User: What chemical problem does this site on the DUF5655 domain-containing protein from Oscillospiraceae pose for an antibody Fv?

Target: MTAQVLEFLGGNPGRTALFEAMERVISELGDCELSVAKTQISWGNPFKFAFLSNPPRSLVRQGRAEDCLLLSFGLDHREEHPRIAAAANPYPDRWTHHVVLAEPGDIDETVKNWLECGYIFAKLKKRRR

Starting Fv: VH: QVQLQQSGAELVKPGASVKLSCKASGYTFTKILMYWVKQRPGQGLEWIGEIYPKTGDTNFNEKFKSKATLTVDKSSSTAYMQLSSLTSEDSAVYYCTRTRAFDYWGQGTLVTVSA VL: DIQMTQSPASLSVSVGETVTITCRASENITFRLAWYQQKQGKSPQLLVYAISHLADGVPSRFSGSGSGTQYSLKINSLQSEDFGSYYCQHEGFDTSTFGGGTKLEIK

Predicted starting complex, target first:
């Protein structure tokens, strides 16, 4: 785990557990690179397909926002599901979805399916360029 | 480029154990799940199990849970599979492969269990 | 566990023919279905992932399709280098299962 990732997590055990659970899912998908910015962590190859950031307090229903992470992922369609807290389409046929993660169990089969779809969608964008 | 280099063929006696190796190169070993697959002569493919090299955590096909032990050595980027209490049913080619889609495969290690 | 039933078990065909190989899942599965090619004496290689996406370097004469419990690999205009064995696979989160394989032989 890099110094930038440790700084983003802020030594928070809950956020660290969420990051490690995400790493486990990413380890199954294929080659990709982790990038760290001031307010987010992202994975891409090279197009970014998943992001971890601080959730807006208004989206956190249970527990403390500082113990949660916001998962964002891009699909080529709008997904309808109770777990999706917000969605936006910044471009035609591209939808960004947001899910609040409060505990490692929130990264369930539904979330894993979305991450794999997002990985494939991002990989296809690389082929077009 | 990604390569998975497996150890050489093994000739072993029934009841013995064998430890097979799979050396990874061309990617960060600890970032990608490693999988093991069995193929008996003239037969199809069977998933044995998986290991996450970063943590050493494993998951197995129930059929192989008492047969196979999976480990890694992070410093040498090498995955290992130990097969125990060998019988003729364990005579097969064993492959290591990576990611859930099995995007790269080792060349295979032939294990022959001979009475 | 999900079981994959692959058919046919073997097939004798001539170069230039079109071949379809099928896999039936024991229950509905998602997009996580792959196809592998294994030439004689070689390790398997990924051919198709996520039902219909060709792996890098795979010729366009190969195509995958299906939904629910029925999945197919189609080879248009078979070439001599296409002979070998083909396997479907479902990669579940808890388990991974292969079909029984299809041996493709020259007639």
């Amino acid at each position: 785990m890099t110094a930038q990732v440790l700084e983003f997590l802020g030594g928070n055990p809950g956020r660290t557990a969420l990051f490690e659970a995400m790493e486990r899912v990413i380890s199954e998908l294929g080659d990709c690179e982790l990038s760290v910015a001031k307010t987010q962590i992202s994975w891409g190859n090279p197009f970014k397909f998943a992001f971890l950031s601080n959730p807006p307090r208004s989206l956190v229903r249970q527990g403390r926002a500082e113990d949660c992470l916001l998962l964002s992922f891009g699909l080529d369609h709008r997904e309808e599901h109770p777990r999706i807290a917000a969605a936006a389409n910044p471009y035609p046929d591209r939808w960004t979805h947001h899910v609040v993660l409060a505990e490692p169990g929130d990264i369930d089969e539904t979330v894993k399916n979305w991450l794999e779809c997002g990985y494939i969608f991002a990989k296809l964008k690389k082929r077009r360029r | 480029q990604v390569q998975l280099q497996q150890s050489g063929a093994e000739l072993v006696k029934p009841g013995a154990s064998v430890k097979l190796s799979c050396k990874a190169s061309g990617y960060t070993f600890t970032k990608i799940l490693m999988y093991w697959v069995k193929q008996r002569p003239g037969q199809g493919l069977e998933w044995i199990g998986e290991i996450y090299p970063k943590t050493g955590d494993t998951n197995f096909n129930e059929k192989f849970k008492s047969k196979a032990t999976l480990t890694v050595d992070k410093s040498s980027s090498t995955a290992y599979m130990q097969l125990s209490s060998l019988t003729s049913e364990d005579s097969a080619v064993y492959y290591c492969t990576r990611t859930r889609a099995f995007d790269y495969w080792g060349q295979g290690t032939l294990v022959t269990v001979s009475a | 566990d999900i079981q994959m039933t692959q058919s046919p078990a073997s097939l004798s065909v001539s170069v230039g023919e079109t071949v379809t190989i099928t896999c039936r899942a024991s229950e509905n599965i998602t997009f996580r279905l792959a196809w592998y090619q294994q030439k004689q004496g070689k390790s398997p290689q990924l051919l198709v992932y996520a039902i219909s996406h060709l792996a890098d370097g795979v010729p366009s004469r190969f195509s995958g399709s299906g939904s629910g419990t029925q999945y197919s690999l189609k080879i248009n205009s078979l070439q001599s280098e296409d002979f070998g064995s083909y396997y479907c696979q479902h990669e579940g989160f808890d388990t991974s299962t292969f079909g029984g394989g299809t041996k493709l032989e020259i007639k």

Advisor: The site is mostly helical and mixes acidic, basic and nonpolar side chains, so a binder must match closely spaced charges while covering greasy surface. All structures and binding effects here are computed estimates, with no experimental test behind them. Numbering runs sequentially along each chain, and binder residues are marked heavy or light.

User: What comes of heavy Tyr35 to Ser with heavy Arg98 to Lys?

Advisor: The modelled interface deteriorates sharply. In the baseline, heavy Tyr35 in CDR-H1 grazes target Glu28, and heavy Arg98 in CDR-H3 forms a salt bridge with target Asp31. The mutant cannot be placed reliably, so its contacts are unknown.

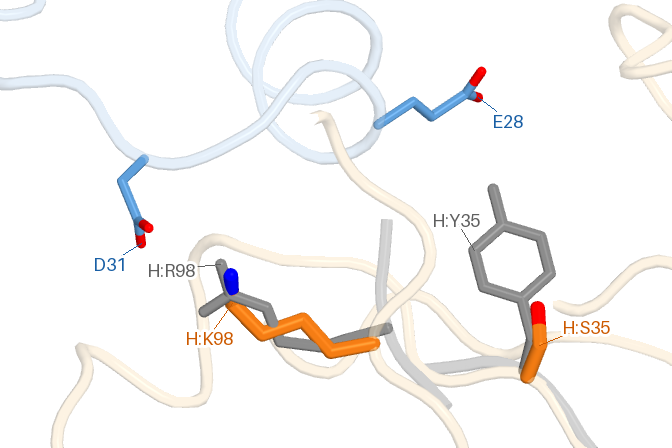
Heavy Arg98 to Lys and Tyr35 to Ser are overlaid on the baseline pose near target Glu28 and Asp31, with old side chains gray, new ones orange and target residues blue. In every panel, a dashed line is a polar contact in that particular model; a bond that most other predictions lack is treated as absent in the text.

User: And heavy Arg98 to Ser with light Thr30 to Asn?

Advisor: This pair underperforms badly in silico, again without a dependable pose. Serine has no charge to offer target Asp31, while light Thr30 in CDR-L1 only brushes target Asn113 in the baseline. The salt bridge is a plausible casualty, though neither replacement is isolated.

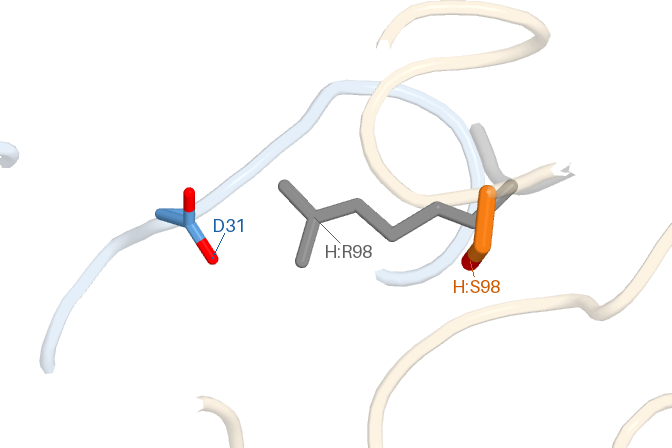
Heavy Arg98 to Ser is overlaid on the baseline pose beside target Asp31.

User: What about heavy Tyr52 to Arg with light Phe31 to Met?

Advisor: Together they are predicted to be very harmful. Heavy Tyr52 in CDR-H2 rests against target Arg24 and Ser27; arginine keeps only the Arg24 contact, bringing like charges together. Light Phe31 in CDR-L1 covers target Asn113, Glu116, Cys117 and Ile120, whereas methionine reaches only Cys117. Target Arg24 also loses its salt bridge with heavy Glu50.

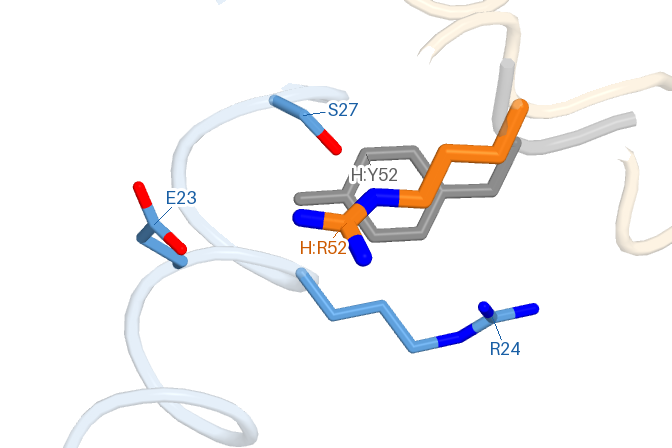
Heavy Tyr52 to Arg is shown with target Glu23, Arg24 and Ser27.

User: How does heavy Arg98 to Tyr fare?

Advisor: It underperforms severely in silico. No trustworthy pose emerges, and a neutral ring cannot reproduce the salt bridge to target Asp31. As a lone replacement, it suggests that this arginine is an anchor.

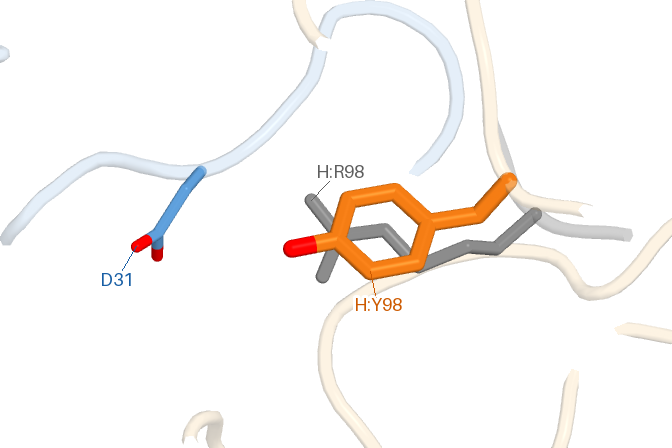
Heavy Arg98 to Tyr appears beside target Asp31.

User: And heavy Glu50 to Gln?

Advisor: That is predicted to be harmless, but brings no gain and is not kept. This CDR-H2 glutamate pairs with target Arg24 while sitting near the like charge of target Glu28. Glutamine hardly touches either, so lost attraction and relieved repulsion may cancel. Heavy Tyr35 also gains a hydrogen bond to target Glu28.

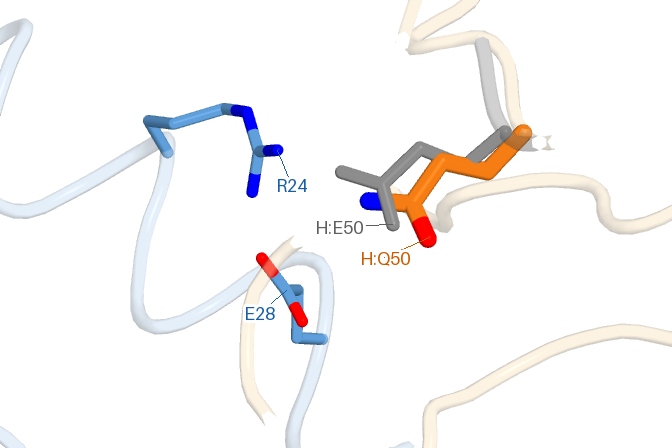
Heavy Glu50 to Gln is drawn with target Arg24 and Glu28.

User: What does heavy Lys54 to Arg do?

Advisor: The modelled interface deteriorates. Both side chains form a salt bridge from CDR-H2 to target Glu23, so the contacts do not explain the decline.

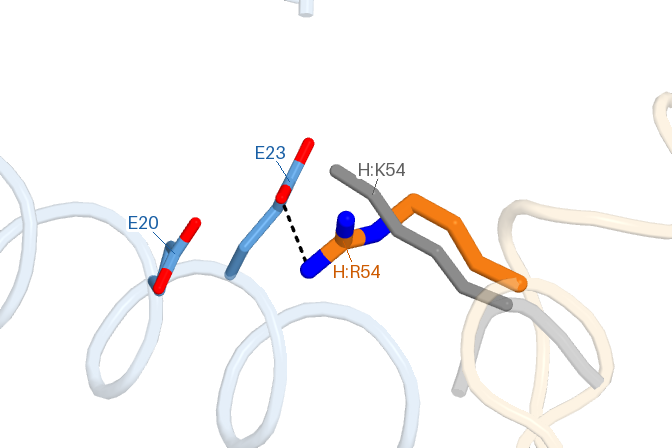
Heavy Lys54 to Arg appears with target Glu20 and Glu23.

User: And light Phe93 to Leu?

Advisor: It is predicted to be strongly harmful. Either residue lies against target Glu109 and Lys112 from CDR-L3, while light Arg32 trades packing on target Glu116 for a salt bridge. Leucine offers less surface, but these contacts do not account for so large a loss.

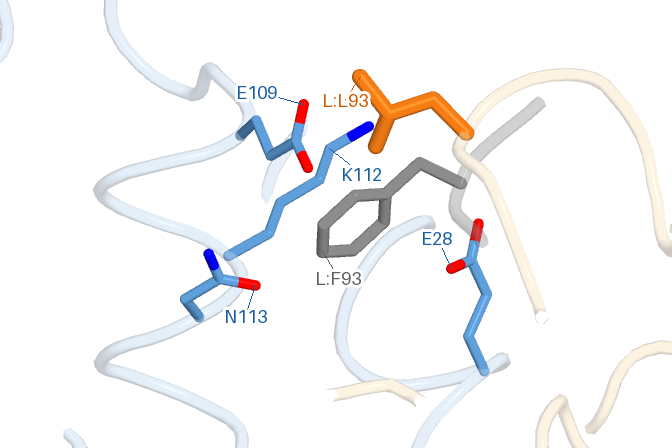
Light Phe93 to Leu is shown among target Glu28, Glu109, Lys112 and Asn113.

User: What about light Phe31 to Arg with light His53 to Gln?

Advisor: In silico, the mutant underperforms by a wide margin, and its placement is uncertain. It puts a charge where light Phe31 covers a partly nonpolar patch including target Cys117 and Ile120, and removes the CDR-L2 ring touching target Leu124. Either could contribute.

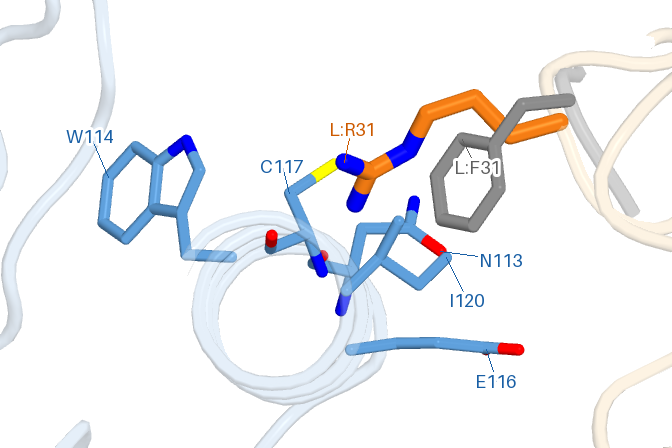
Light Phe31 to Arg is overlaid on the baseline pose near target Asn113, Trp114, Glu116, Cys117 and Ile120.

User: And light His53 to Tyr?

Advisor: The modelled interface improves, and this mutant becomes the baseline. Histidine contacts only target Leu124, whereas tyrosine spans Ile120 as well. The larger ring probably covers this hydrophobic stretch of helix more fully.

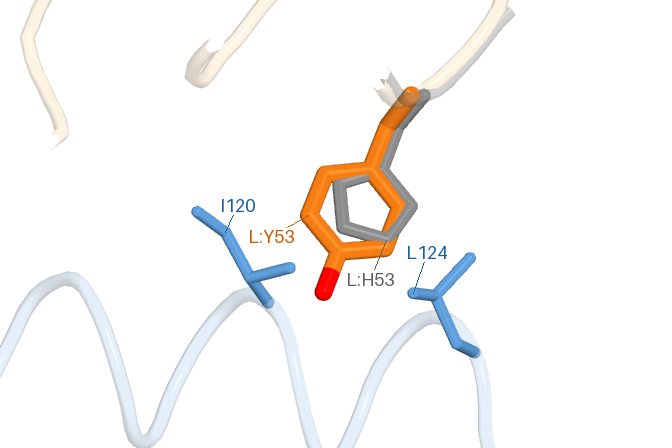
Light His53 to Tyr is drawn with target Ile120 and Leu124.

User: How about heavy Leu33 to Phe with heavy Arg100 to Leu?

Advisor: The pair underperforms the new baseline in silico. In CDR-H1, phenylalanine keeps leucine's contacts with target Arg24 and Glu28 and adds packing on Ser27. In CDR-H3, heavy Leu100 retains the backbone hydrogen bond to target Glu28 but forfeits arginine's salt bridges to Glu28 and Glu116. Heavy Glu50 loses its bridge too. These losses may outweigh new hydrogen bonds nearby.

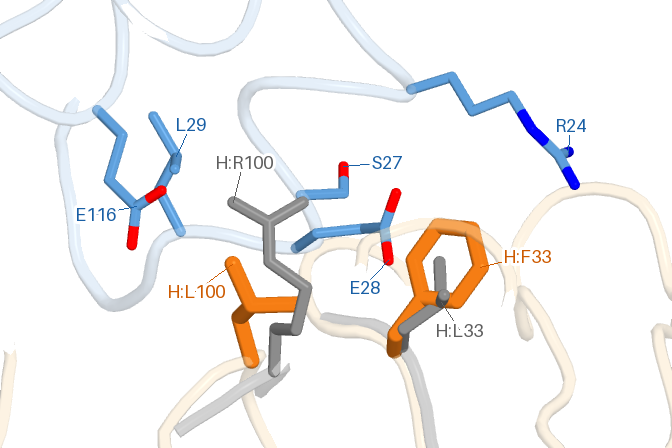
Heavy Leu33 to Phe and Arg100 to Leu appear with target Arg24, Ser27, Glu28, Leu29 and Glu116.

User: And heavy Leu33 to Asp with light Phe93 to His?

Advisor: The modelled interface deteriorates greatly. Aspartate gains a salt bridge to target Arg24 and a hydrogen bond to Ser27, but replaces packing on target Glu28 with a like-charge encounter. Histidine keeps target Glu109 and Lys112 but loses Asn113, which phenylalanine touches in this baseline. Repulsion, reduced packing or both may be responsible.

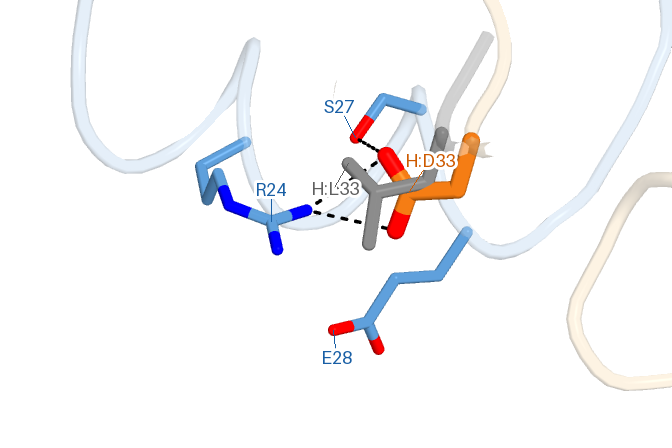
Heavy Leu33 to Asp is shown with target Arg24, Ser27 and Glu28.

User: What follows from heavy Tyr52 to Glu with heavy Arg98 to Lys?

Advisor: This combination is predicted to be very harmful and yields no reliable pose. The ring against target Arg24 and Ser27 is gone, and lysine may not match arginine's geometry at target Asp31. Their separate effects are unknown.

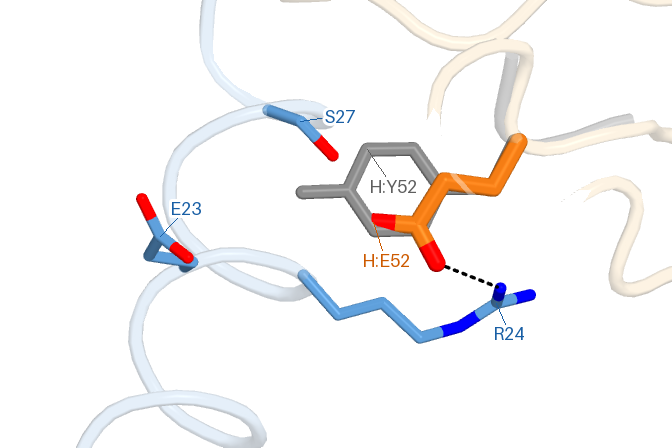
Heavy Tyr52 to Glu is drawn near target Glu23, Arg24 and Ser27.

User: And light Arg32 to His?

Advisor: It underperforms drastically in silico. From CDR-L1, arginine hydrogen bonds to target Asn113 and the Lys112 backbone, and forms a salt bridge with target Glu116. Histidine hydrogen bonds to Asn113 and Glu116 but loses the bridge and backbone contact, suggesting that reach and charge both matter.

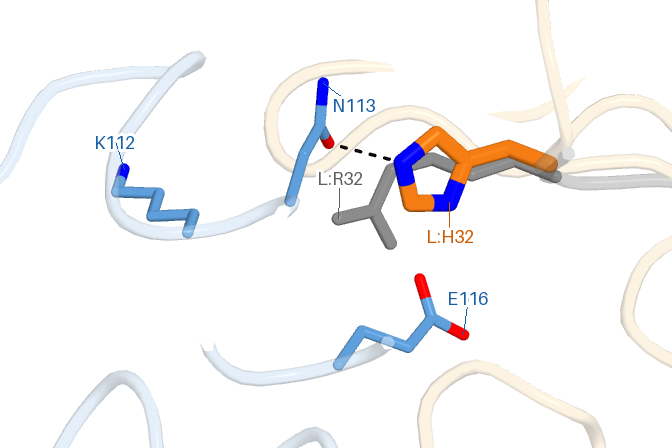
Light Arg32 to His appears with target Lys112, Asn113 and Glu116.

User: What about heavy Leu33 to Val with light Phe93 to Leu?

Advisor: The pair is predicted to be helpful, and both enter the baseline. Valine keeps the backbone hydrogen bond to target Ser27, while its packing shifts from target Arg24 and Glu28 to Ser27 and Glu28. Light Leu93 holds target Glu109 and Lys112 but lets go of Asn113. Since that replacement alone is very harmful in the starting design's model, its effect seems to depend on context. Valine may fit better, but is never tried alone.

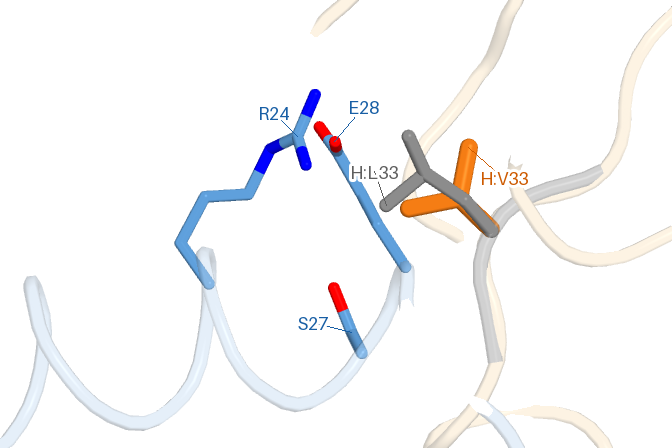
Heavy Leu33 to Val is shown beside target Arg24, Ser27 and Glu28.

User: And heavy Tyr35 to Leu?

Advisor: The modelled interface deteriorates steeply. Tyrosine only skims target Glu28, and leucine makes no lasting contact. Yet heavy Arg100 loses both salt bridges and heavy Thr99 leaves target Leu29, so leucine may disturb the seating of CDR-H3.

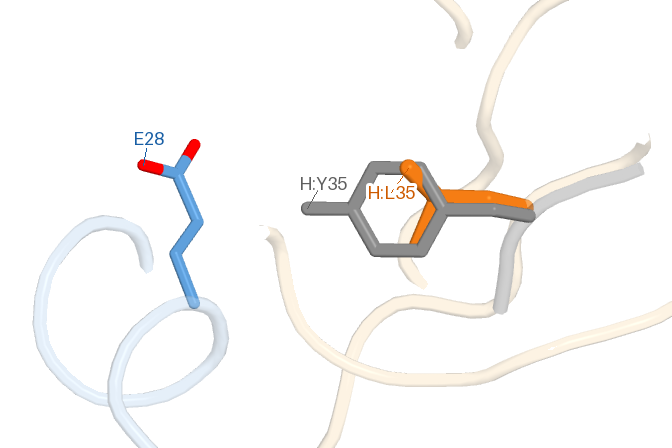
Heavy Tyr35 to Leu is drawn with target Glu28.

User: How about heavy Tyr35 to Asn with light Glu91 to Lys?

Advisor: This mutant roughly matches the baseline in silico and is not adopted. Neither new residue touches the target steadily. Removing the CDR-L3 glutamate near target Glu116 may relieve repulsion and offset a cost of losing tyrosine, or asparagine may simply be tolerated.

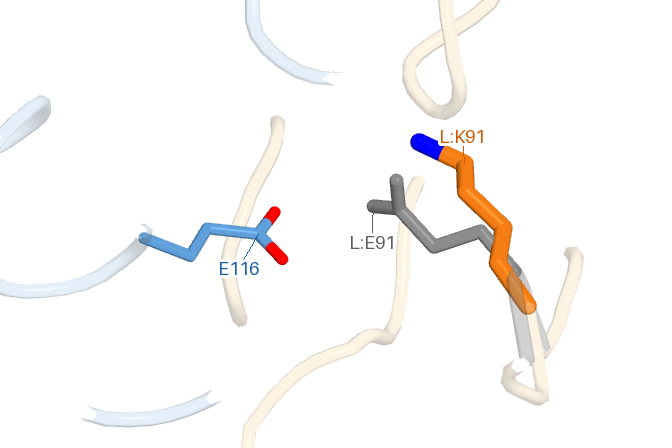
Light Glu91 to Lys appears with target Glu116.

User: Which design comes out best overall?

Advisor: The one carrying heavy Leu33 to Val, light His53 to Tyr and light Phe93 to Leu. It outperforms the start in silico, with a confidently modelled interface.

Final Fv: VH: QVQLQQSGAELVKPGASVKLSCKASGYTFTKIVMYWVKQRPGQGLEWIGEIYPKTGDTNFNEKFKSKATLTVDKSSSTAYMQLSSLTSEDSAVYYCTRTRAFDYWGQGTLVTVSA VL: DIQMTQSPASLSVSVGETVTITCRASENITFRLAWYQQKQGKSPQLLVYAISYLADGVPSRFSGSGSGTQYSLKINSLQSEDFGSYYCQHEGLDTSTFGGGTKLEIK

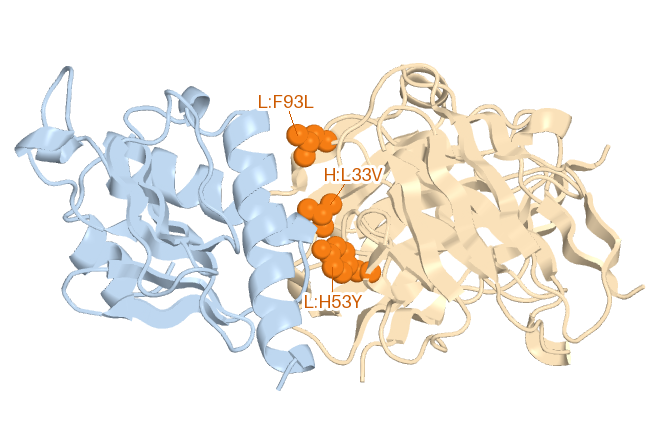
The whole final complex shows the target in pale blue, the binder in pale orange and the changed side chains as orange spheres.

User: So what does this target want from a binder?

Advisor: The predictions favor arginines facing its acids: heavy Arg98 at target Asp31, light Arg32 at target Glu116 and, less certainly, heavy Arg100 at target Glu28 and Glu116. At target Glu23, however, they prefer heavy Lys54 to arginine.

For packing, they favor light Tyr53 across target Ile120 and Leu124, and the compact heavy Val33 together with light Leu93. Paired replacements also suggest keeping the rings of heavy Tyr52 and light Phe31. They discourage leucine at heavy position 35, light Leu93 as the sole change and, more tentatively, new like charges beside target Arg24 or Glu28.